The binding site on this target, a glutaredoxin domain-containing protein from Candidatus Pacearchaeota (possibly one domain of it), posed a problem of mixed chemistry. A strand offered backbone hydrogen bonds, while exposed hydrophobic side chains lay among lysines and threonines, so a partner had to cover nonpolar surface and still satisfy the polar groups around it. All structures and binding effects described here came from a model, and none was measured.

Target sequence: MKIALYSIPNCIHAEAFKIFLKKNNLPHKEIKINNENIHELRKLSFQDKISILKVTKSHGITIFTGFNEYSLNLNIIEHIKKYNPKIRT

Starting binder, a 121-residue nanobody: QVQLVESGGGLVQAGGSLRLSCAASGFTVIDNRIWWYRQAPGKEREWVAAIDSGEGRTWYADSVKGRFTISRDNAKNTVYLQMNSLKPEDTAVYYCNVVVERGPGIYDEYWGQGTQVTVSA

Predicted structure:
Amino acid sequence: MKIALYSIPNCIHAEAFKIFLKKNNLPHKEIKINNENIHELRKLSFQDKISILKVTKSHGITIFTGFNEYSLNLNIIEHIKKYNPKIRT
Amino acid sequence: QVQLVESGGGLVQAGGSLRLSCAASGFTVIDNRIWWYRQAPGKEREWVAAIDSGEGRTWYADSVKGRFTISRDNAKNTVYLQMNSLKPEDTAVYYCNVVVERGPGIYDEYWGQGTQVTVSA
């Protein structure tokens, strides 16, 4: 599992993503938004105001627009527990 | 299951033309924005063209504007990239891409396997 944070300057969602990832011991790459990569935000309903988290797994790529802890727990933490049953408790 | 399959790549002389196809399954091209990207050796992947859902508004990167045309055939569920006046710098693997919403603020991203375009001087 590879995690990339596309961060907008001074974005509270970007900081919330970082805190969540650190709390859960999930390493990530931070990619600061610039004119060359802003299309990564704009392809998601023409937005360029909210940082995104891109999670690449062996079977697919999931993108989260803005920080939502429930969605991240359901789609990341529950995935980790699925591949390591001892963590599910 | 979402799948994208590119075809139509090949070797062409500078100034020539090629038409790429992106056959889609598991979603409808009229309901989703489709992107063409390319990646040259040693370079990062870059977007080239996009076609929007519905009425199909189009956008192009400056490097291809006026030379490339994105279009779609909704009955065949296929997107096309017509490439004219090709230059050696257009040499790359060309990919189609879709992002499908799974829930509020949650998207799944899909890529095709790519098709090679080589433009000789």
């Amino acid at each position: 599992m590879k995690i990339a944070l596309y961060s907008i300057p001074n974005c509270i969602h970007a900081e919330a993503f970082k805190i969540f990832l650190k709390k859960n011991n999930l390493p990530h790459k931070e990619i600061k938004i610039n004119n060359e990569n802003i299309h990564e935000l704009r392809k998601l309903s023409f937005q360029d105001k909210i940082s995104i988290l891109k999670v690449t797994k062996s079977h697919g790529i999931t993108i989260f627009t803005g920080f939502n802890e429930y969605s991240l727990n359901l789609n990341i933490i529950e995935h980790i527990k699925k591949y390591n049953p001892k963590i599910r408790t | 299951q979402v799948q994208l399959v590119e075809s139509g790549g090949g070797l062409v002389q500078a100034g020539g033309s090629l038409r790429l196809s992106c056959a889609a399954s598991g979603f409808t091209v009229i309901d989703n924005r489709i992107w063409w990207y390319r990646q040259a050796p040693g370079k990062e992947r870059e977007w080239v063209a996009a076609i929007d859902s519905g009425e199909g508004r189009t956008w192009y990167a400056d490097s291809v504007k006026g030379r490339f045309t994105i279009s779609r055939d909704n009955a065949k569920n296929t997107v096309y990239l017509q490439m004219n006046s090709l230059k050696p710098e257009d040499t790359a693997v060309y990919y189609c891409n879709v992002v499908v919403e799974r829930g509020p603020g949650i998207y799944d991203e899909y890529w095709g396997q790519g098709t090679q375009v080589t433009v000789s001087a």

Residues are numbered sequentially along each chain, not by an antibody scheme. At the start, CDR3 residues Gly105, Tyr107 and Glu109 paired backbone to backbone with target Thr65, Ile63 and Ile61. Binder Tyr37, Asn97 and Glu109 engaged the target's helical Lys43, while binder Arg33, Asp52 and Trp59 lay against its loop residue Phe46. Each mutant was made from, and compared with, the best design so far, termed the baseline.

## Mutant 1: Val100→Leu

Val100→Leu in CDR3 left predicted binding about the same. Neither side chain touched the target consistently, so the extra carbon apparently had nothing to cover. Binder Tyr37 gained a hydrogen bond to target Glu40, but the starting design remained the baseline.

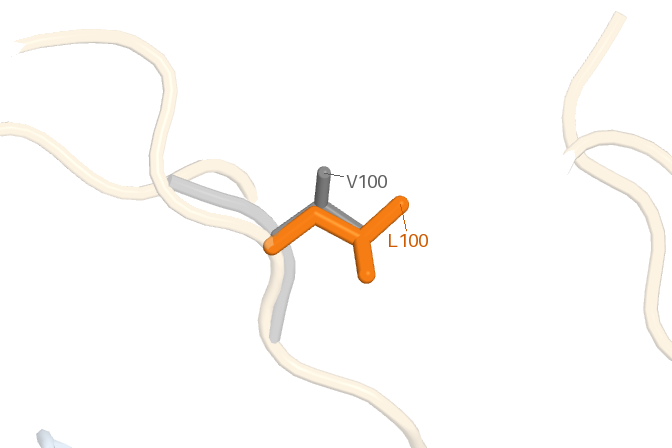
Val100→Leu, with the old side chain gray and the new one orange; target residues, blue in these close-ups, are too distant to appear. Only one of the repeated predictions is pictured each time, with dashes for its possible hydrogen bonds; some don't hold up in repeat predictions, and the text doesn't count them.

## Mutant 2: Gly103→Ala, Tyr107→Gln

Gly103→Ala with Tyr107→Gln, both in CDR3, gave a better predicted binder, which became the baseline. Position 103 made no steady contact either way. Tyr107 had packed against target Leu44 and Thr65; glutamine kept the backbone pairing with Ile63, lay against Phe46 and Ile63, and hydrogen-bonded to Thr65. Binder Arg33 left Phe46, and Gly105 lost a hydrogen bond to Thr65 while retaining its backbone pairing. A slim chain with a polar tip plausibly suited this mixed surface, although this mutant alone could not separate the swaps.

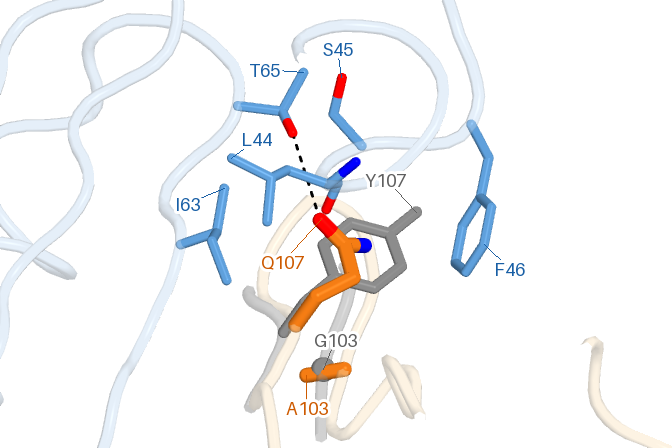
Tyr107→Gln and Gly103→Ala with target Leu44, Phe46, Ile63 and Thr65.

## Mutant 3: Arg102→Gln

The modelled interaction became much weaker with Arg102→Gln in CDR3. Arginine had hydrogen-bonded to Asn75 on a target helix, and the mutant could not be placed reliably. Glutamine is also a donor, but it may have lacked the necessary reach or charge.

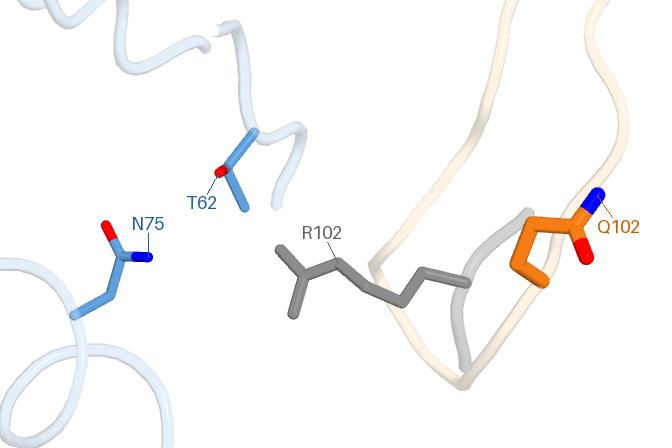
Arg102→Gln with target Thr62 and Asn75.

## Mutant 4: Gly105→Glu, Ile106→Leu

Together, Gly105→Glu and Ile106→Leu were computed to be highly unfavorable. Gly105 had paired with target Thr65 and Ile106 had rested on Phe64, but no dependable binding mode emerged for the mutant. Either the added side chain or the altered branching could have disturbed this stretch of CDR3.

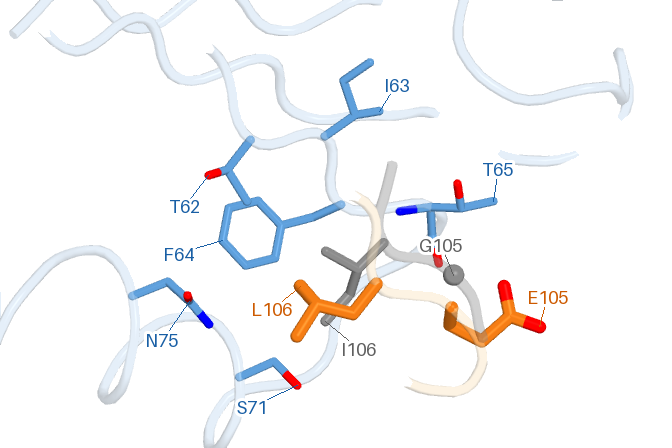
Gly105→Glu and Ile106→Leu with target Phe64, Thr65 and Ser71.

## Mutant 5: Asn97→Leu, Asp108→His

Asn97→Leu plus Asp108→His, both in CDR3, produced a far poorer predicted binder. The original residues had hydrogen-bonded to target Lys43 and Thr62, respectively. Leucine's side chain cannot accept such a bond, and histidine differs from aspartate in shape and charge. The resulting complex was too uncertain to implicate either swap.

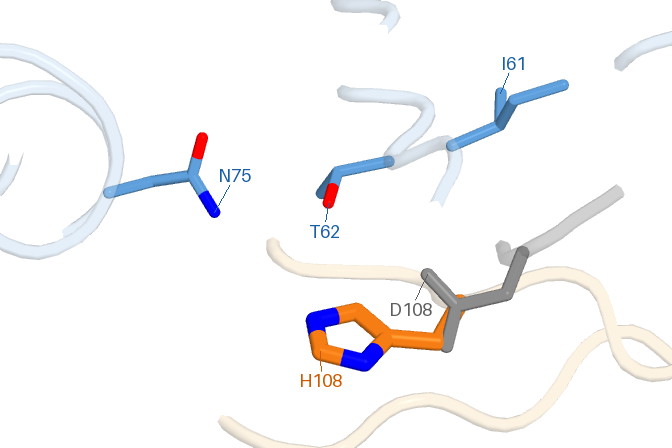
Asp108→His with target Ile61, Thr62 and Asn75.

## Mutant 6: Arg102→Phe, Asp108→Glu

With Arg102→Phe and Asp108→Glu, the modelled interface deteriorated sharply. The binder shifted, the hydrogen bonds to target Asn75 and Thr62 disappeared, and neither new residue found a lasting contact. Phenylalanine offers no side-chain donor, and glutamate may have overreached Thr62.

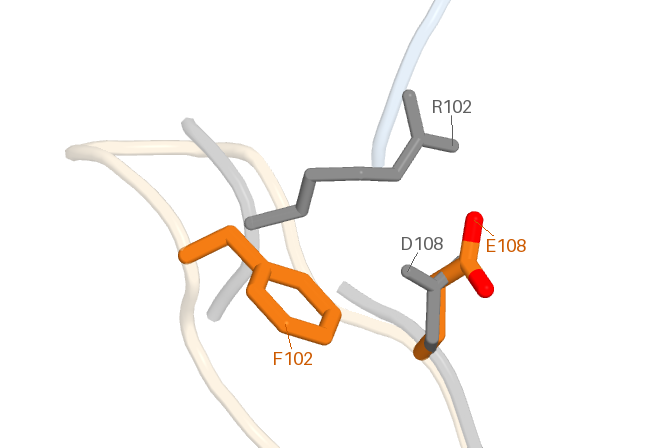
Arg102→Phe and Asp108→Glu, with the old binder superposed on the new pose and no target residue near enough to draw.

## Mutant 7: Gln107→Tyr

The reversion Gln107→Tyr was predicted to be severely damaging. In a shifted pose, tyrosine only grazed target Thr62 and Ile63, without glutamine's hydrogen bonds. Binder Arg33, Asp52 and Trp59 settled on Phe46, while Val99 left it and Tyr37 disengaged from Lys43. Because Ala103 was still present, this pointed to glutamine as the important swap in mutant 2.

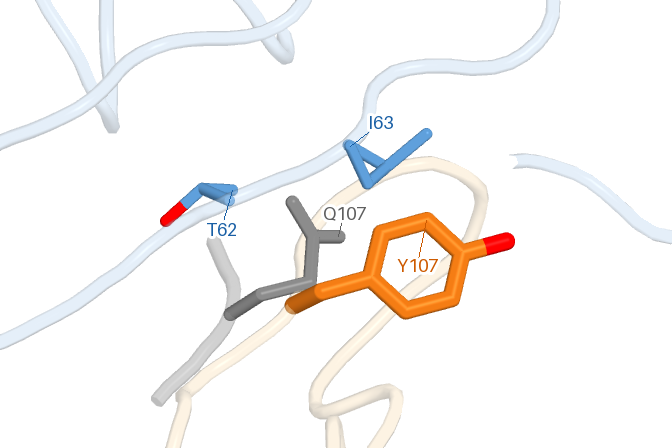
Gln107→Tyr with target Thr62 and Ile63, the old binder superposed on the new pose.

## Mutant 8: Gly105→Asp

Gly105→Asp made the modelled interaction far weaker. The backbone bond to target Thr65 survived, so the contacts did not explain the loss. The loop may have needed glycine's small size or its freedom to adopt unusual backbone angles.

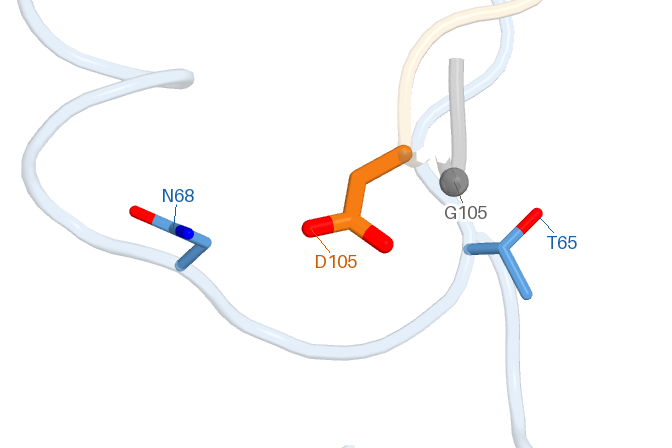
Gly105→Asp with target Thr65 and Asn68.

## Mutant 9: Val99→Leu, Asp108→Glu

A much poorer predicted binder resulted from Val99→Leu and Asp108→Glu in CDR3. Valine had nestled against target Leu44 and Phe46, and aspartate had bonded to Thr62; the mutant's position was unresolved. Each swap added only a carbon, suggesting little spare room at one or both sites.

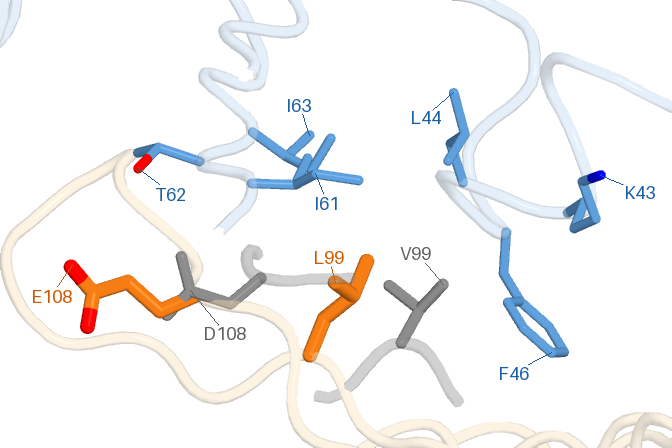
Val99→Leu and Asp108→Glu with target Leu44, Phe46 and Thr62.

## Mutant 10: Asn97→Gln

Asn97→Gln was computed to be strongly unfavorable. No credible complex replaced the one in which asparagine bonded to target Lys43. Since glutamine carries the same amide on a longer chain, the placement of that group probably mattered.

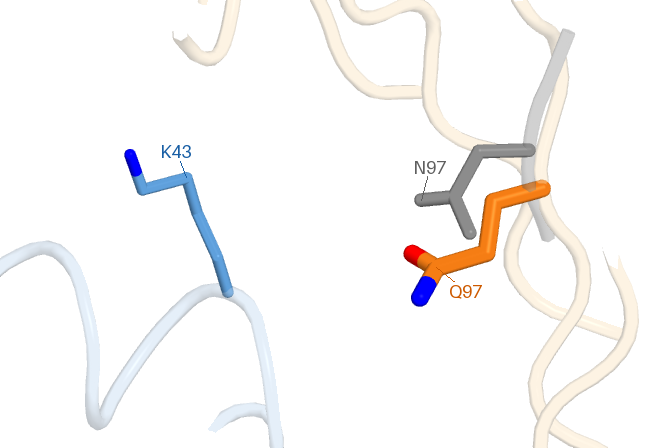
Asn97→Gln with target Lys43.

## Mutant 11: Asn97→Thr

The modelled interface deteriorated greatly with Asn97→Thr. Threonine touched target Lys43 without hydrogen-bonding to it, and binder Tyr37 also lost its bond to that lysine. Asparagine therefore seemed to help hold Lys43 where both residues could reach it.

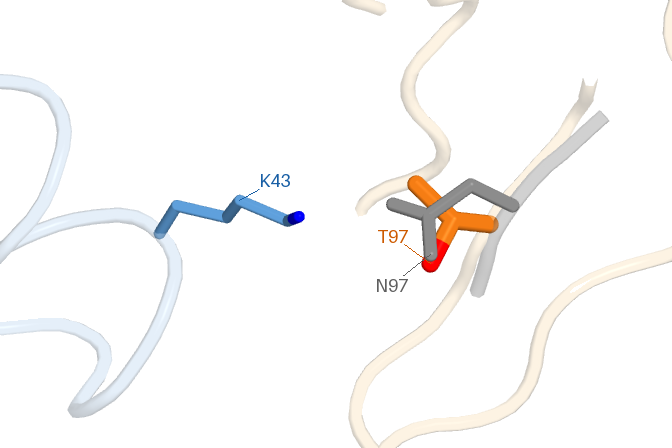
Asn97→Thr with target Lys43.

## Mutant 12: Gly105→Phe, Ile106→Met

Combining Gly105→Phe and Ile106→Met was predicted to be very damaging. The model found no trustworthy arrangement, leaving the fate of the contacts with target Thr65 and Phe64 unknown. Phenylalanine may have crowded the loop, or flexible methionine may have replaced isoleucine poorly.

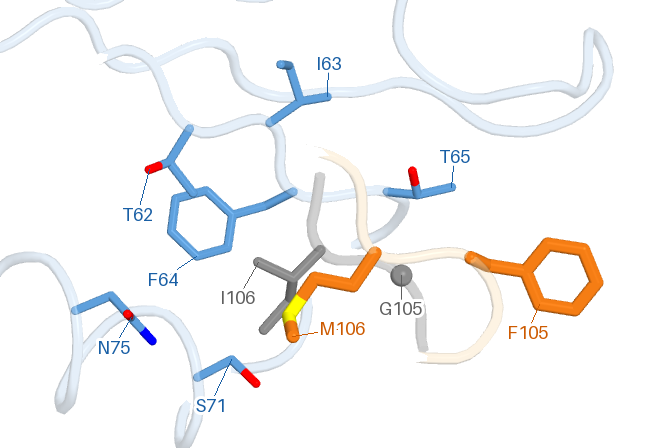
Gly105→Phe and Ile106→Met, superposed on the earlier pose, with target Phe64 and Thr65.

## Mutant 13: Glu55→Gly, Gln107→Tyr

Glu55→Gly in CDR2 with Gln107→Tyr yielded a far poorer predicted binder. Position 55 had no steady contact before or after. Tyrosine kept the backbone pairing with target Ile63 and packed against Leu44 and Thr65, but the hydrogen bond to Thr65 was lost, and both position 107 and binder Val99 left Phe46. This agreed with mutant 7, although an effect of Gly55 could not be excluded.

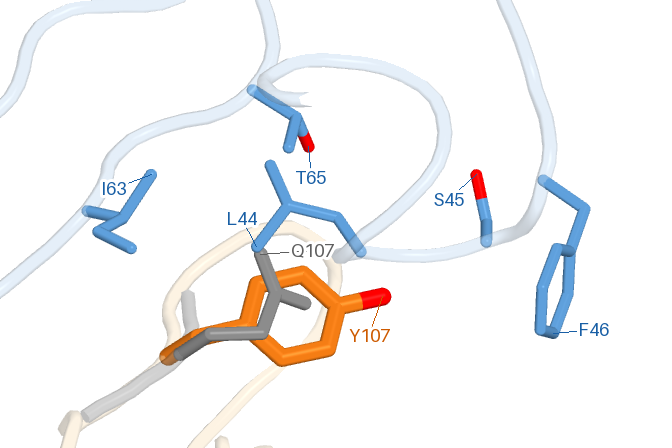
Gln107→Tyr with target Leu44, Phe46, Ile63 and Thr65.

## Mutant 14: Asn97→His, Arg102→Thr

The modelled interaction weakened drastically after Asn97→His and Arg102→Thr. The residues bonding to target Lys43 and Asn75 were both replaced, and the binder's placement became doubtful. Histidine is bulkier than asparagine and threonine much shorter than arginine, so either could have been responsible.

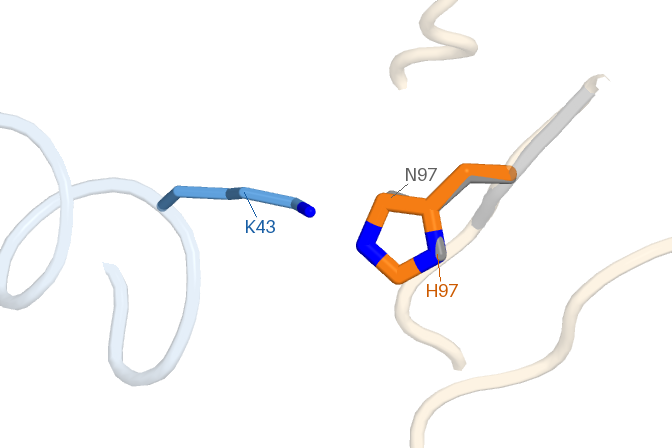
Asn97→His, superposed on the earlier pose, with target Lys43.

## Mutant 15: Ile106→His

Ile106→His alone was computed to be highly unfavorable. Isoleucine had supplied a nonpolar contact with target Phe64, for which a polar ring was presumably a poor substitute. The mutant gave no reliable structure in which to check this.

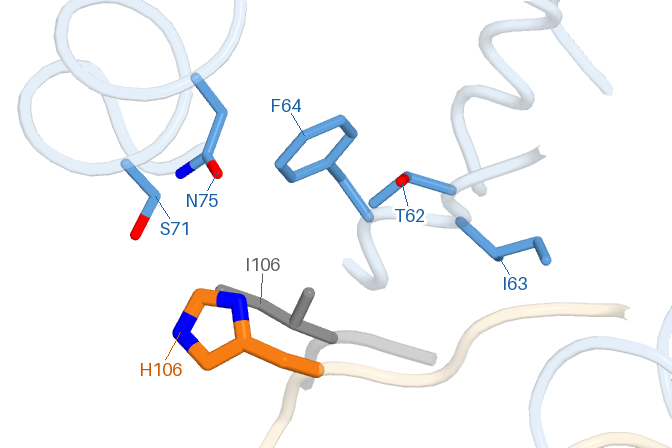
Ile106→His, superposed on the earlier pose, with target Phe64, Ser71 and Asn75.

## Mutant 16: Glu101→Arg

Glu101→Arg in CDR3 was predicted to be advantageous, and this mutant became the baseline. Glutamate had made no steady contact, whereas arginine lay against target Phe46. Binder Arg102 also gained a hydrogen bond to Thr62, and Gln107 gained one to the Leu44 backbone. Arginine's long chain and flat cationic tip suit an aromatic ring, and may have helped seat the whole loop.

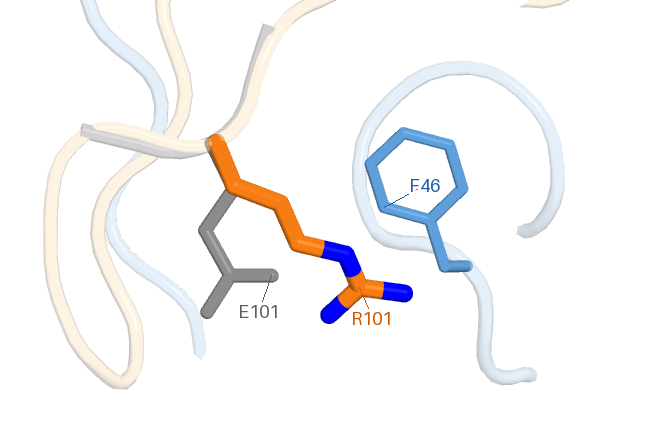
Glu101→Arg with target Phe46.

## Mutant 17: Gly105→Lys

Gly105→Lys gave a much poorer predicted binder. No convincing complex was obtained, so the pairing with target Thr65 could not be assessed. As aspartate had also been unfavorable here, the likelier difficulty was having a side chain at all, whatever its charge.

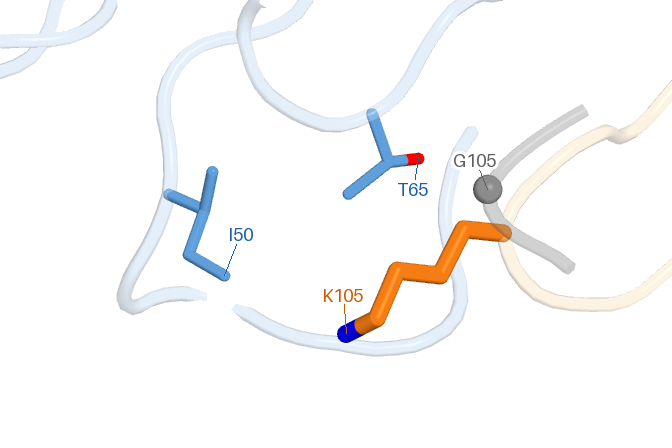
Gly105→Lys, superposed on the earlier pose, with target Ile50 and Thr65.

## Mutant 18: Gln107→Tyr

In the Arg101 background, Gln107→Tyr made the modelled interaction much weaker. Tyrosine retained the backbone pairing with target Ile63 and packed against Phe46 and Thr65, but lacked glutamine's hydrogen bonds to Thr65 and the Leu44 backbone. Binder Glu109 gained contact with Ile63, while Val99 left Phe46. Aromatic packing apparently could not replace the amide's polar contacts.

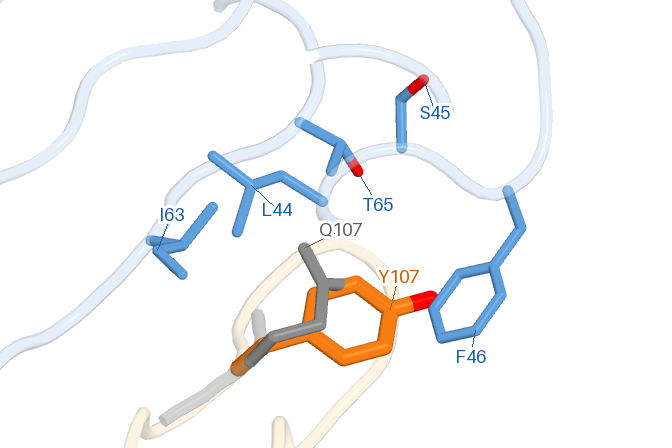
Gln107→Tyr with target Leu44, Phe46, Ile63 and Thr65.

## The final design and what the site favored

Mutant 16 was the best design overall, carrying Glu101→Arg, Gly103→Ala and Tyr107→Gln. It was a far better predicted binder than the starting design, and its interface was modelled with confidence.

Final sequence: QVQLVESGGGLVQAGGSLRLSCAASGFTVIDNRIWWYRQAPGKEREWVAAIDSGEGRTWYADSVKGRFTISRDNAKNTVYLQMNSLKPEDTAVYYCNVVVRRAPGIQDEYWGQGTQVTVSA

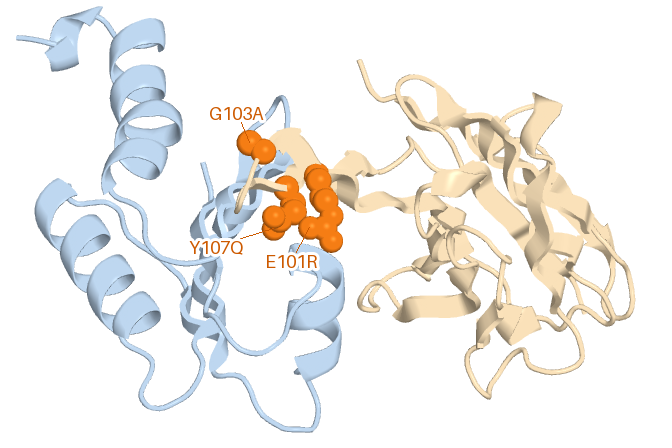
The final complex, with the target pale blue, the binder pale orange and side chains differing from the start as orange spheres.

The predictions favored a CDR3 paired with the target's strand through binder Gly105, Gln107 and Glu109. Glutamine at 107 combined packing on target Phe46 and Ile63 with hydrogen bonds to Thr65 and the Leu44 backbone. Binder Arg101 and compact Val99 covered Phe46, while Arg102 supplied a long donor for Thr62 and Asn75. Target Lys43 was held by binder Asn97, Tyr37 and Glu109, with Trp35 alongside; Glu109, which was never varied, also formed a salt bridge with Lys54.

The predictions argued against a side chain at binder position 105, tyrosine at 107, a longer or shorter residue at 97, and loss of arginine at 102. They also favored isoleucine over histidine at 106, although its Phe64 contact was not evident in the final model. Val99 and Asp108, the short acceptor for target Thr62, were changed only in double mutants, so the case for keeping them was less certain.